# Recognition of a BLUF domain by an antibody Fv

The target was a BLUF domain-containing protein from Curtobacterium, possibly represented here by a single domain.

Target sequence: MLSLIYSSVATRSLDDDDLAGLLAQSRRANAENDITGVLLFRNGYFLQLLEGPDQAVRAKMATIKHDDRHTKVTVLTEELIEERQFPEWTMGYPAEDTDVEQAPGYRTTFDDLDAADGTQISSLPALRELIRWFRPSPR

Starting antibody Fv, numbered sequentially along each chain: VH: EVQLVESGGGLVQPGGSLRLSCAASGFTSKSLNIHWVRQAPGKGLEWVAYIYTGKGWKYYADSVKGRFTISADTSKNTAYLQMNSLRAEDTAVYYCARPKGRFFGGPSPFDYWGQGTLVTVSS VL: DIQMTQSPSSLSASVGDRVTITCRASQSIAPDLAWYQQKPGKAPKLLIYSASTLQSGVPSRFSGSRSGTDFTLTISSLQPEDFATYYCQQTLLFPLTFGQGTKVEIK

Structure prediction before any mutation:
């Protein structure tokens, strides 16, 4: 099973209705392809984790790279996993903007993206901490 | 302790109006995330409406669009369902429910439910 | 809208029986399905989410499974407290939709 994290730069501003529509479209498509994950959108940057069958995730990435809603699509991590981190979510999005801004690794990750115009991060540990923060609370 | 308490149910004539309240307590979130689900006597569950105050998102079932309005007062941790142009088929117990987990603002299962409040639309 | 077709509408069973309830989605909903238990005069209680994950505090005799758009709730050994009505719910897209319910009664 493939786990992939990418960043990108939005080509225009997204209001809350645009974001709701994007999430609904993503959830529908991901359900059909056995893909789960999470999405962040902040300061014009997308940060997204996708998990699923290798072929499905790679096909999704090909579609994502050609989507005109963003540019500078950059794969930050790509790894084989045995278990999904977000098995419950066809596309999760953080409920509390102020909570996510206080998450471990958030500031470092988005400061790096801003400094590199969306194309690099300097700390995989910071990115991994941010992703771990989205995981559901222990059962 | 986490609780949801509905209030405002009662008997109302067809064409009338009623406002339901859902008071939430024991939650630490700044945003309010409340679904309304109804159940007609002897019938199944029907989702009615949802509000997420963090993004201002509101969603309605087709059966209530244009007649019902969901709103919230986050300072009181209370959601409201304003029901106008009531019909006999709106007779139901109305529950409020909260979605599970850290990812609100989208579809999610409900792990907290209120006790329900009865609305009867009859002459 | 995603329709959820639940079957059977009712069943009779004895304590200790294995009970199976099914739910079919009108389109792919992947794992985004929940199961609820409701007793008369009470609010529903979440049993299972994401098709197969037990909610905290739910006994292990409850299990959920998925095959394509078909979902199954299984009670491995029915207990007296399990006589109730069960509902499935898709949690992929608004409007959220429930199955019609399955009433489990004492034989």
């Amino acid at each position: 099973m493939l786990s992939l994290i990418y960043s990108s730069v939005a080509t225009r501003s997204l209001d809350d209705d645009d974001l709701a529509g994007l999430l609904a479209q993503s959830r529908r498509a991901n359900a059909e392809n056995d893909i789960t994950g999470v999405l962040l959108f902040r300061n014009g940057y997308f940060l997204q984790l996708l998990e699923g069958p290798d072929q499905a995730v790679r096909a999704k990435m090909a579609t994502i790279k050609h989507d005109d809603r963003h540019t500078k699509v950059t794969v930050l991590t790509e790894e084989l996993i045995e278990e999904r981190q977000f098995p419950e979510w066809t596309m999760g999005y953080p409920a509390e903007d102020t909570d996510v801004e206080q998450a471990p690794g958030y500031r470092t990750t988005f400061d790096d993206l801003d400094a590199a115009d969306g194309t690099q991060i300097s700390s995989l540990p910071a990115l991994r901490e941010l992703i771990r923060w989205f995981r559901p609370s222990p059962r | 302790e986490v609780q949801l308490v509905e209030s405002g149910g009662g008997l109302v004539q067809p064409g009338g109006s009623l406002r339901l309240s859902c008071a939430a307590s024991g939650f630490t979130s700044k945003s309010l995330n409340i679904h309304w689900v109804r159940q007609a006597p002897g019938k199944g569950l029907e989702w009615v409406a949802y509000i997420y105050t963090g993004k201002g998102w509101k969603y309605y079932a087709d059966s209530v669009k244009g007649r019902f309005t969901i709103s919230a007062d986050t300072s009181k941790n209370t959601a409201y369902l304003q029901m106008n142009s009531l019909r006999a088929e709106d007779t139901a117990v109305y529950y409020c429910a909260r979605p599970k987990g850290r990812f609100f603002g989208g579809p999610s299962p409900f792990d907290y439910w209120g006790q329900g409040t009865l609305v009867t639309v009859s002459s | 809208d995603i329709q959820m077709t639940q079957s059977p509408s009712s069943l009779s069973a004895s304590v200790g029986d294995r009970v199976t309830i099914t739910c079919r989605a009108s389109q792919s909903i992947a794992p985004d399905l929940a199961w609820y238990q409701q007793k008369p005069g009470k609010a529903p209680k979440l049993l299972i989410y994401s098709a197969s994950t037990l909610q905290s505090g739910v006994p292990s005799r409850f299990s959920g499974s998925r095959s394509g758009t078909d979902f199954t709730l299984t009670i491995s050994s029915l207990q007296p407290e399990d006589f109730a009505t069960y509902y499935c719910q898709q949690t992929l897209l608004f409007p959220l939709t429930f199955g019609q319910g399955t009433k489990v009664e004492i034989k």

The site on the target combined a helical face from Asp16 to Glu32, a stretch from Phe86 to Asp97 carrying several acidic side chains, and a hydrophobic patch around Val38, Trp89, Tyr93 and Phe134. At the start, VH Phe103 occupied that patch, VH Trp57 lay against the helix, and the VL loops reached from the helix to target Glu88 and Thr90. All structures and binding effects described here were inferred by computation, not observed experimentally.

## Round 1

Tyrosine in place of VH Phe104, phenylalanine in place of VL Pro31 and serine in place of VL Asp32 greatly reduced predicted binding. Phe104 had rested on target Ala95, Pro31 had grazed Pro87 and Thr90, and Asp32 had hydrogen-bonded to Thr90. The variant could not be placed reliably on the target, and no single change could be blamed.

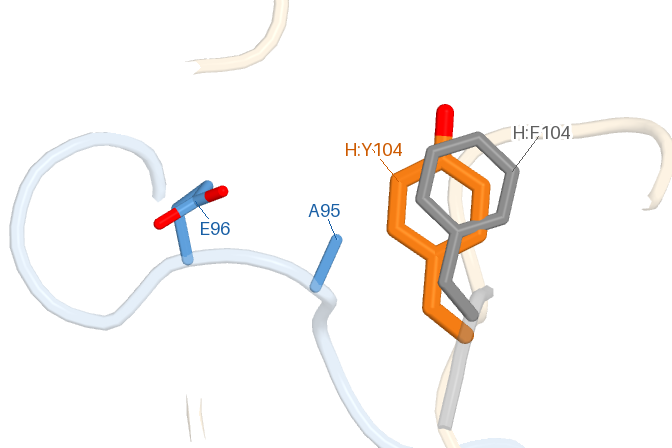
Tyrosine (orange) in place of VH Phe104 (gray), with target Ala95 and Glu96 in blue. Each close-up shows one of several predicted models, with close polar atoms joined by dashes; the text counts only contacts that most of the models share.

## Round 2

With leucine in place of VH Lys100 and serine in place of VL Asp32, the Fv was predicted to bind far better, and it became the parent sequence. Position 100, in CDR-H3, exchanged a marginal contact with target Trp89 for one with Arg139, while Ser32 gave up the hydrogen bond to Thr90. Some peripheral contacts disappeared, but VH Asp111 gained a salt bridge to target Arg139 and VL Pro31 met Glu88. Removing like charges near Arg139 and Glu88 may have eased repulsion, although neither change was tested alone.

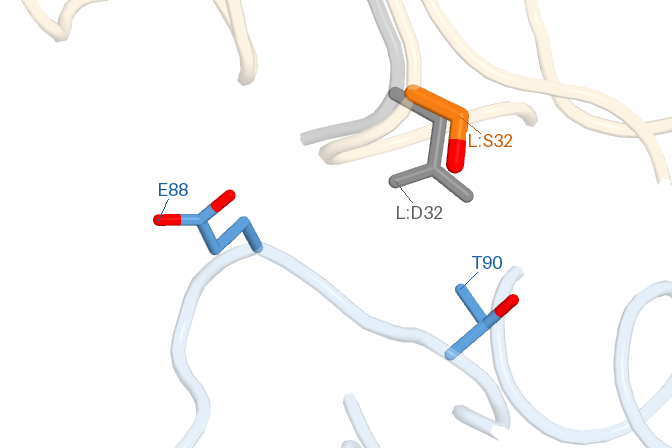
Serine in place of VL Asp32, beside target Glu88 and Thr90.

## Round 3

Predicted binding was much weaker with glycine in place of both VH Leu100 and VL Ser28. Position 100 still only brushed target Arg139, whereas position 28, in CDR-L1, lost its packing against Glu32. Glycine frees the backbone, so both loops may also have become harder to order.

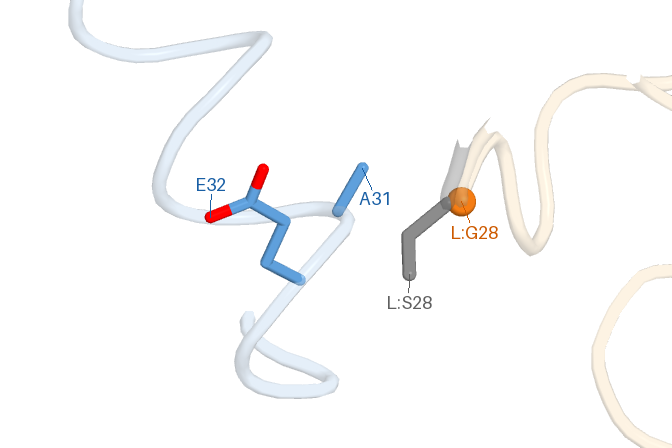
Glycine in place of VL Ser28, near target Ala31 and Glu32.

## Round 4

Phenylalanine in place of VH Arg102 was expected to reduce affinity sharply. This CDR-H3 arginine had paired its backbone with that of target Ala95, lain against Trp133 and hydrogen-bonded to the Trp133 backbone. No dependable complex emerged, possibly because a rigid ring could not reproduce arginine's flexible reach and hydrogen bonding.

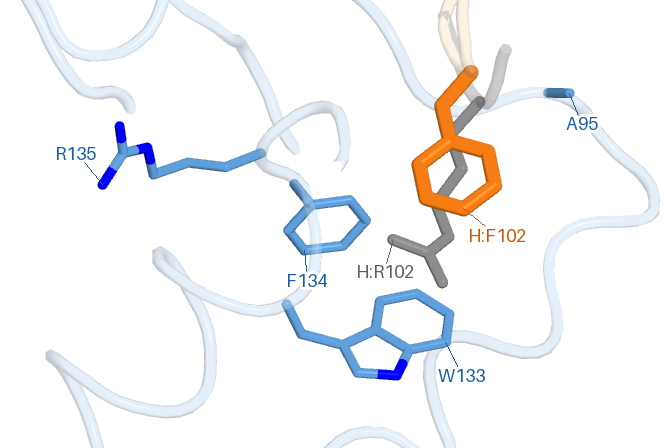
Phenylalanine in place of VH Arg102, with target Ala95, Trp133, Phe134 and Arg135.

## Round 5

An Fv with lysine in place of VH Gly101 and phenylalanine in place of VL Leu92 was expected to be a far weaker binder. Gly101 had made no lasting target contact, while Leu92, in CDR-L3, had fitted among target Arg27, Ala31 and Thr90. Added bulk at either position might have been responsible, but the new geometry remained uncertain.

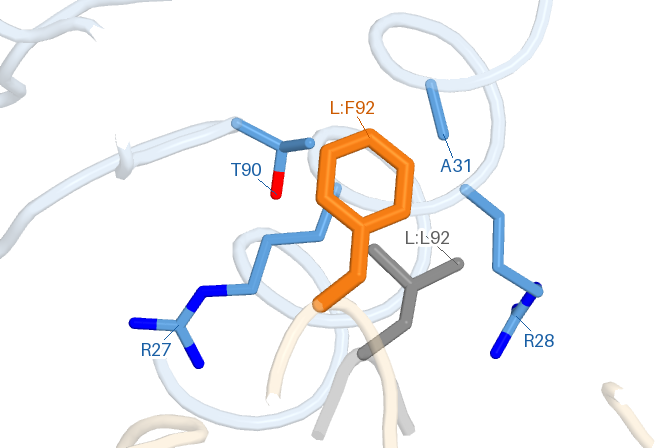
Phenylalanine in place of VL Leu92, among target Arg27, Arg28, Ala31 and Thr90.

## Round 6

Tyrosine in place of VH Thr28 greatly weakened predicted binding. This CDR-H1 threonine had no persistent partner on the target and the variant had no well-defined placement, so contacts did not explain the loss.

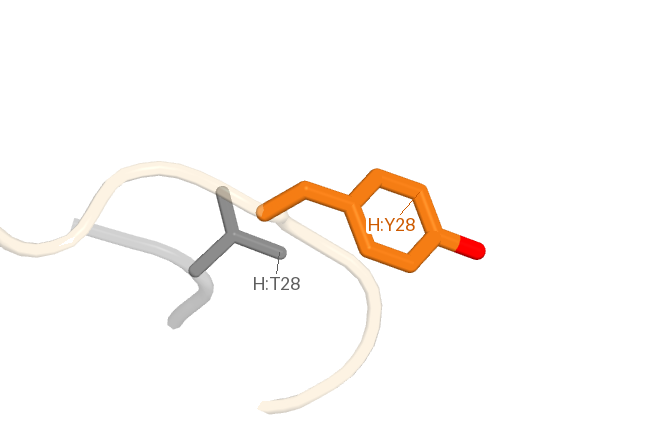
Tyrosine in place of VH Thr28, with no target residue near enough to draw.

## Round 7

Tyrosine in place of VH Phe104, now on its own, was predicted to make binding far worse. The phenylalanine had leaned on target Pro94, and the variant yielded no trustworthy binding mode. The added hydroxyl was apparently a poor match for CDR-H3 as it lay in this parent sequence.

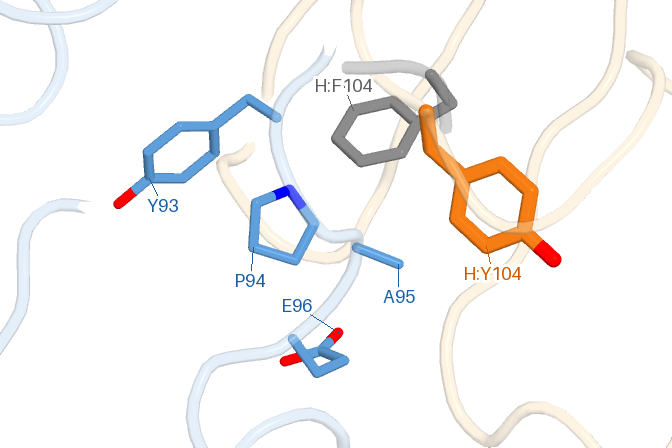
Tyrosine in place of VH Phe104, along target Tyr93, Pro94, Ala95 and Glu96.

## Round 8

Predicted binding was improved by leucine in place of VH Tyr52, and the change was kept. Both CDR-H2 side chains rested on target Ala95, but neighbouring CDR-H3 rearranged. VH Arg102 released target Trp133, while VH Phe103 left Trp89, moved against Trp133 and paired its backbone with Ala95. VH Phe104 now reached target Val38 in the hydrophobic patch. The smaller leucine may have allowed the loop to shift by one residue.

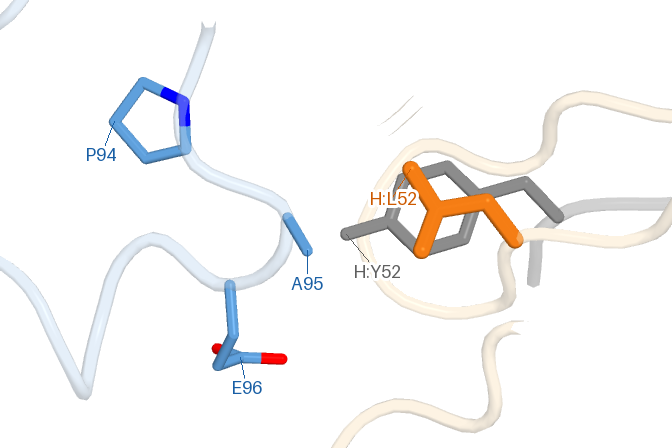
Leucine in place of VH Tyr52, beside target Pro94, Ala95 and Glu96.

## Round 9

Histidine in place of VH Gly56, together with glutamate in place of VL Leu92, was expected to reduce affinity greatly. Yet His56 gained a hydrogen bond to target Asp16, and Glu92 kept leucine's packing while bonding to Thr90. The contacts alone did not account for the result; partial burial of a charge or loss of glycine's backbone freedom might have contributed.

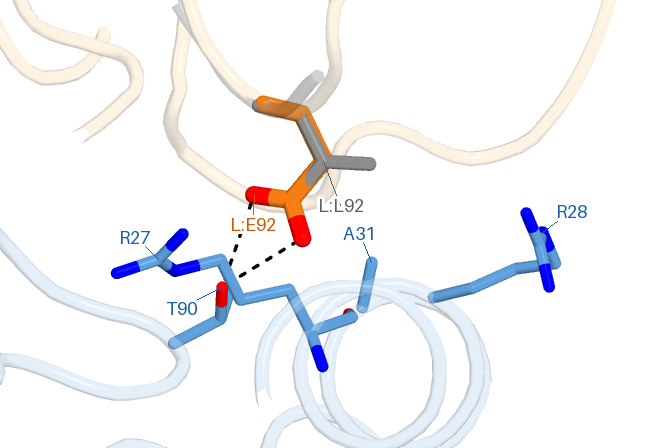
Glutamate in place of VL Leu92, with target Arg27, Arg28, Ala31 and Thr90.

## Round 10

Tyrosine in place of VH Phe104, phenylalanine in place of VL Pro31 and asparagine in place of VL Leu92 were together expected to enhance affinity. All three entered the parent sequence.

Tyr104 retained most of phenylalanine's contacts in the hydrophobic patch and added a hydrogen bond to the backbone of target Phe134. Phe31 lay against target Arg84, whereas proline had met Thr36. Asn92 traded packing with target Arg27 and Ala31 for hydrogen bonds to Thr90 and the Arg27 backbone. The gain could not be assigned to one change, but the earlier loop shift may have given tyrosine a partner that it lacked in rounds 1 and 7.

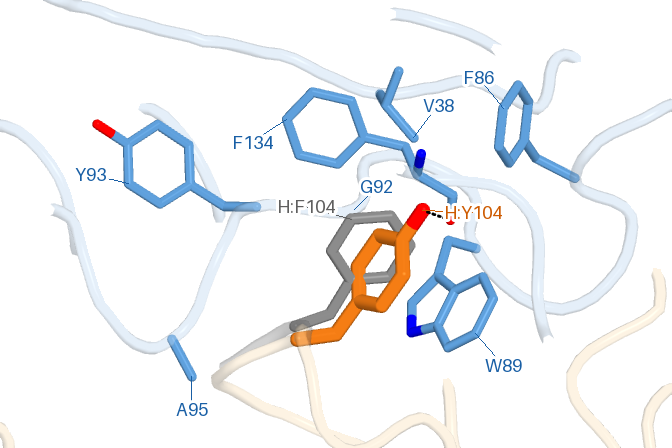
Tyrosine in place of VH Phe104, amid target Val38, Phe86, Trp89, Gly92, Tyr93, Ala95 and Phe134.

## Round 11

With glutamate in place of VH Pro107 and tyrosine in place of VL Thr91, predicted binding was much weaker. Where proline had only skimmed the target, Glu107 formed a salt bridge to Arg27 and hydrogen bonds along Trp89 to Met91. However, Tyr91 lost threonine's hydrogen bond to target Glu88, and VH Tyr104 lost its Phe134 bond and its packing with Val38 and Gly92. These losses plausibly outweighed the new polar contacts.

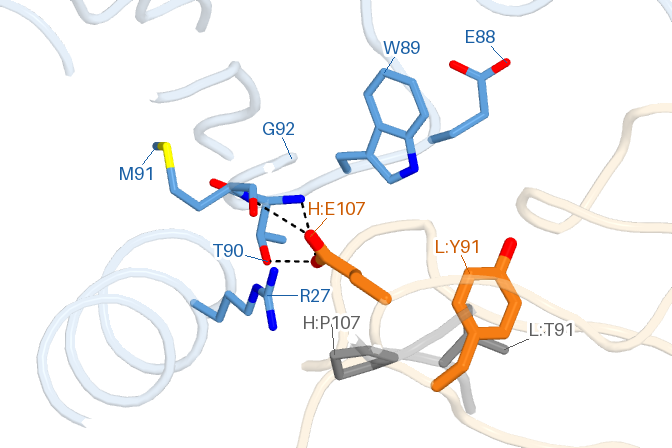
Glutamate in place of VH Pro107 and tyrosine in place of VL Thr91, with target Arg27 and Glu88 through Gly92.

## Round 12

The Fv with valine in place of VL Phe31 was predicted to bind worse. Valine lost the contact with target Arg84 and only grazed Pro87, and packing elsewhere with target Ala31, Glu88 and Tyr93 also thinned. An aromatic face can lie along an arginine side chain, which valine was probably too short to reach.

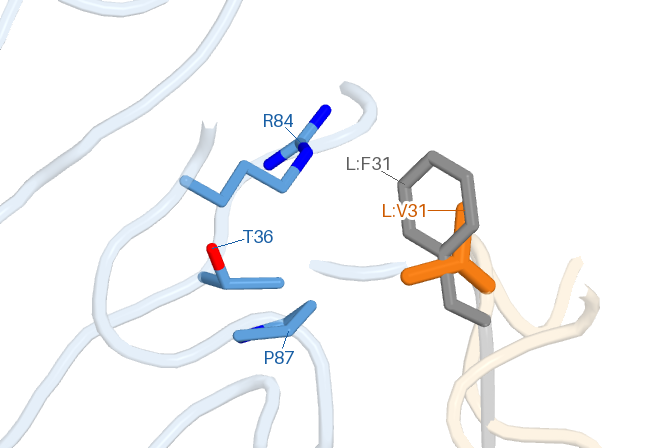
Valine in place of VL Phe31, near target Thr36, Arg84 and Pro87.

## Round 13

Alanine in place of VH Gly101, tryptophan in place of VL Ser32 and threonine in place of VL Tyr49 severely reduced predicted binding. Ser32 had hydrogen-bonded to the backbone of target Glu88, while Gly101 and framework Tyr49 had lightly touched Trp89 and Glu88, respectively. Crowding by tryptophan was one possible cause, but no reliable arrangement was available to check it.

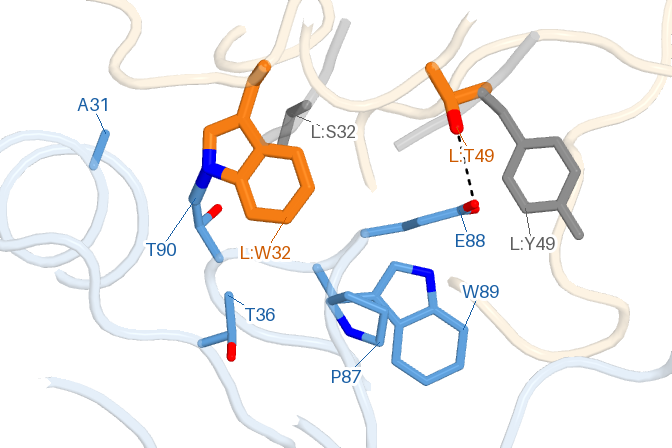
Tryptophan in place of VL Ser32 and threonine in place of VL Tyr49, with target Ala31, Thr36 and Pro87 through Thr90.

## Round 14

In VL, alanine in place of Phe31, arginine in place of Ser50 and valine in place of Leu93 were expected to give a much weaker binder. Arg50, in CDR-L2, made a salt bridge to target Glu88, but the hydrogen bonds from VL Ser50 and Thr91 to that residue disappeared. Ala31 lost target Arg84, and Val93 no longer reached Ala24. The new charge pair apparently could not compensate.

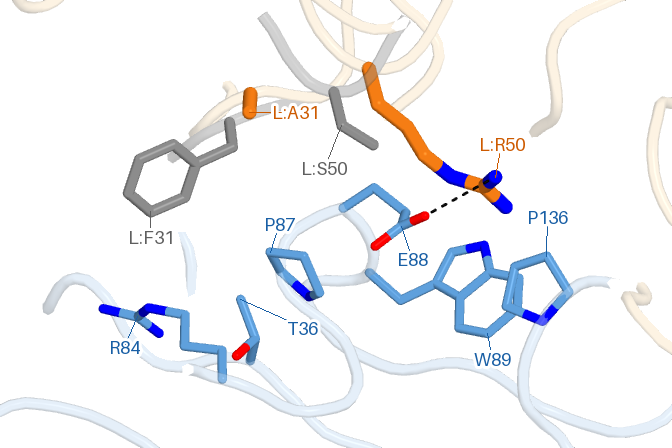
Arginine in place of VL Ser50 and alanine in place of VL Phe31, with target Thr36, Arg84, Pro87, Glu88, Trp89 and Pro136.

## The resulting design

The round 10 design was the best overall and was predicted to bind far better than the start. It carried Leu52, Leu100 and Tyr104 in VH, and Phe31, Ser32 and Asn92 in VL.

Final sequence: VH: EVQLVESGGGLVQPGGSLRLSCAASGFTSKSLNIHWVRQAPGKGLEWVAYILTGKGWKYYADSVKGRFTISADTSKNTAYLQMNSLRAEDTAVYYCARPLGRFYGGPSPFDYWGQGTLVTVSS VL: DIQMTQSPSSLSASVGDRVTITCRASQSIAFSLAWYQQKPGKAPKLLIYSASTLQSGVPSRFSGSRSGTDFTLTISSLQPEDFATYYCQQTNLFPLTFGQGTKVEIK

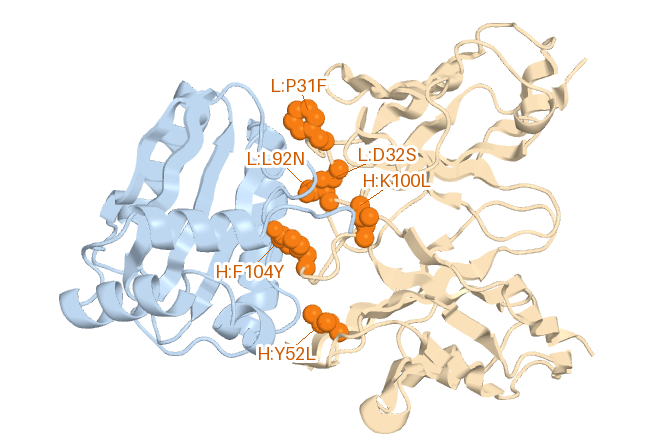
The whole final complex, with the target pale blue, the binder pale orange and side chains that differ from the start as orange spheres.

## What the predictions favored

The predictions favored an aromatic CDR-H3 tip, with VH Phe103 against target Trp133 and VH Tyr104 in the hydrophobic patch. Tyrosine was favored only alongside VH Leu52 and the accompanying VL changes. VH Trp57 and VL Leu93 supplied nonpolar cover for the target helix, and VH Lys55 paired with target Asp97.

Around target Glu88 and Thr90, the preference was for small, neutral hydrogen-bonding side chains, namely VL Ser32, Ser50, Thr91 and Asn92. An aromatic ring at VL position 31 suited target Arg84, and leucine was the favored choice at VH position 100.

The predictions argued against bulk or charge at those small VL positions, replacement of VH Gly56, Gly101 or Pro107, and new glycines in the loops, although this evidence came from combined changes. Added salt bridges were not favored when they came with the loss of existing hydrogen bonds and aromatic packing.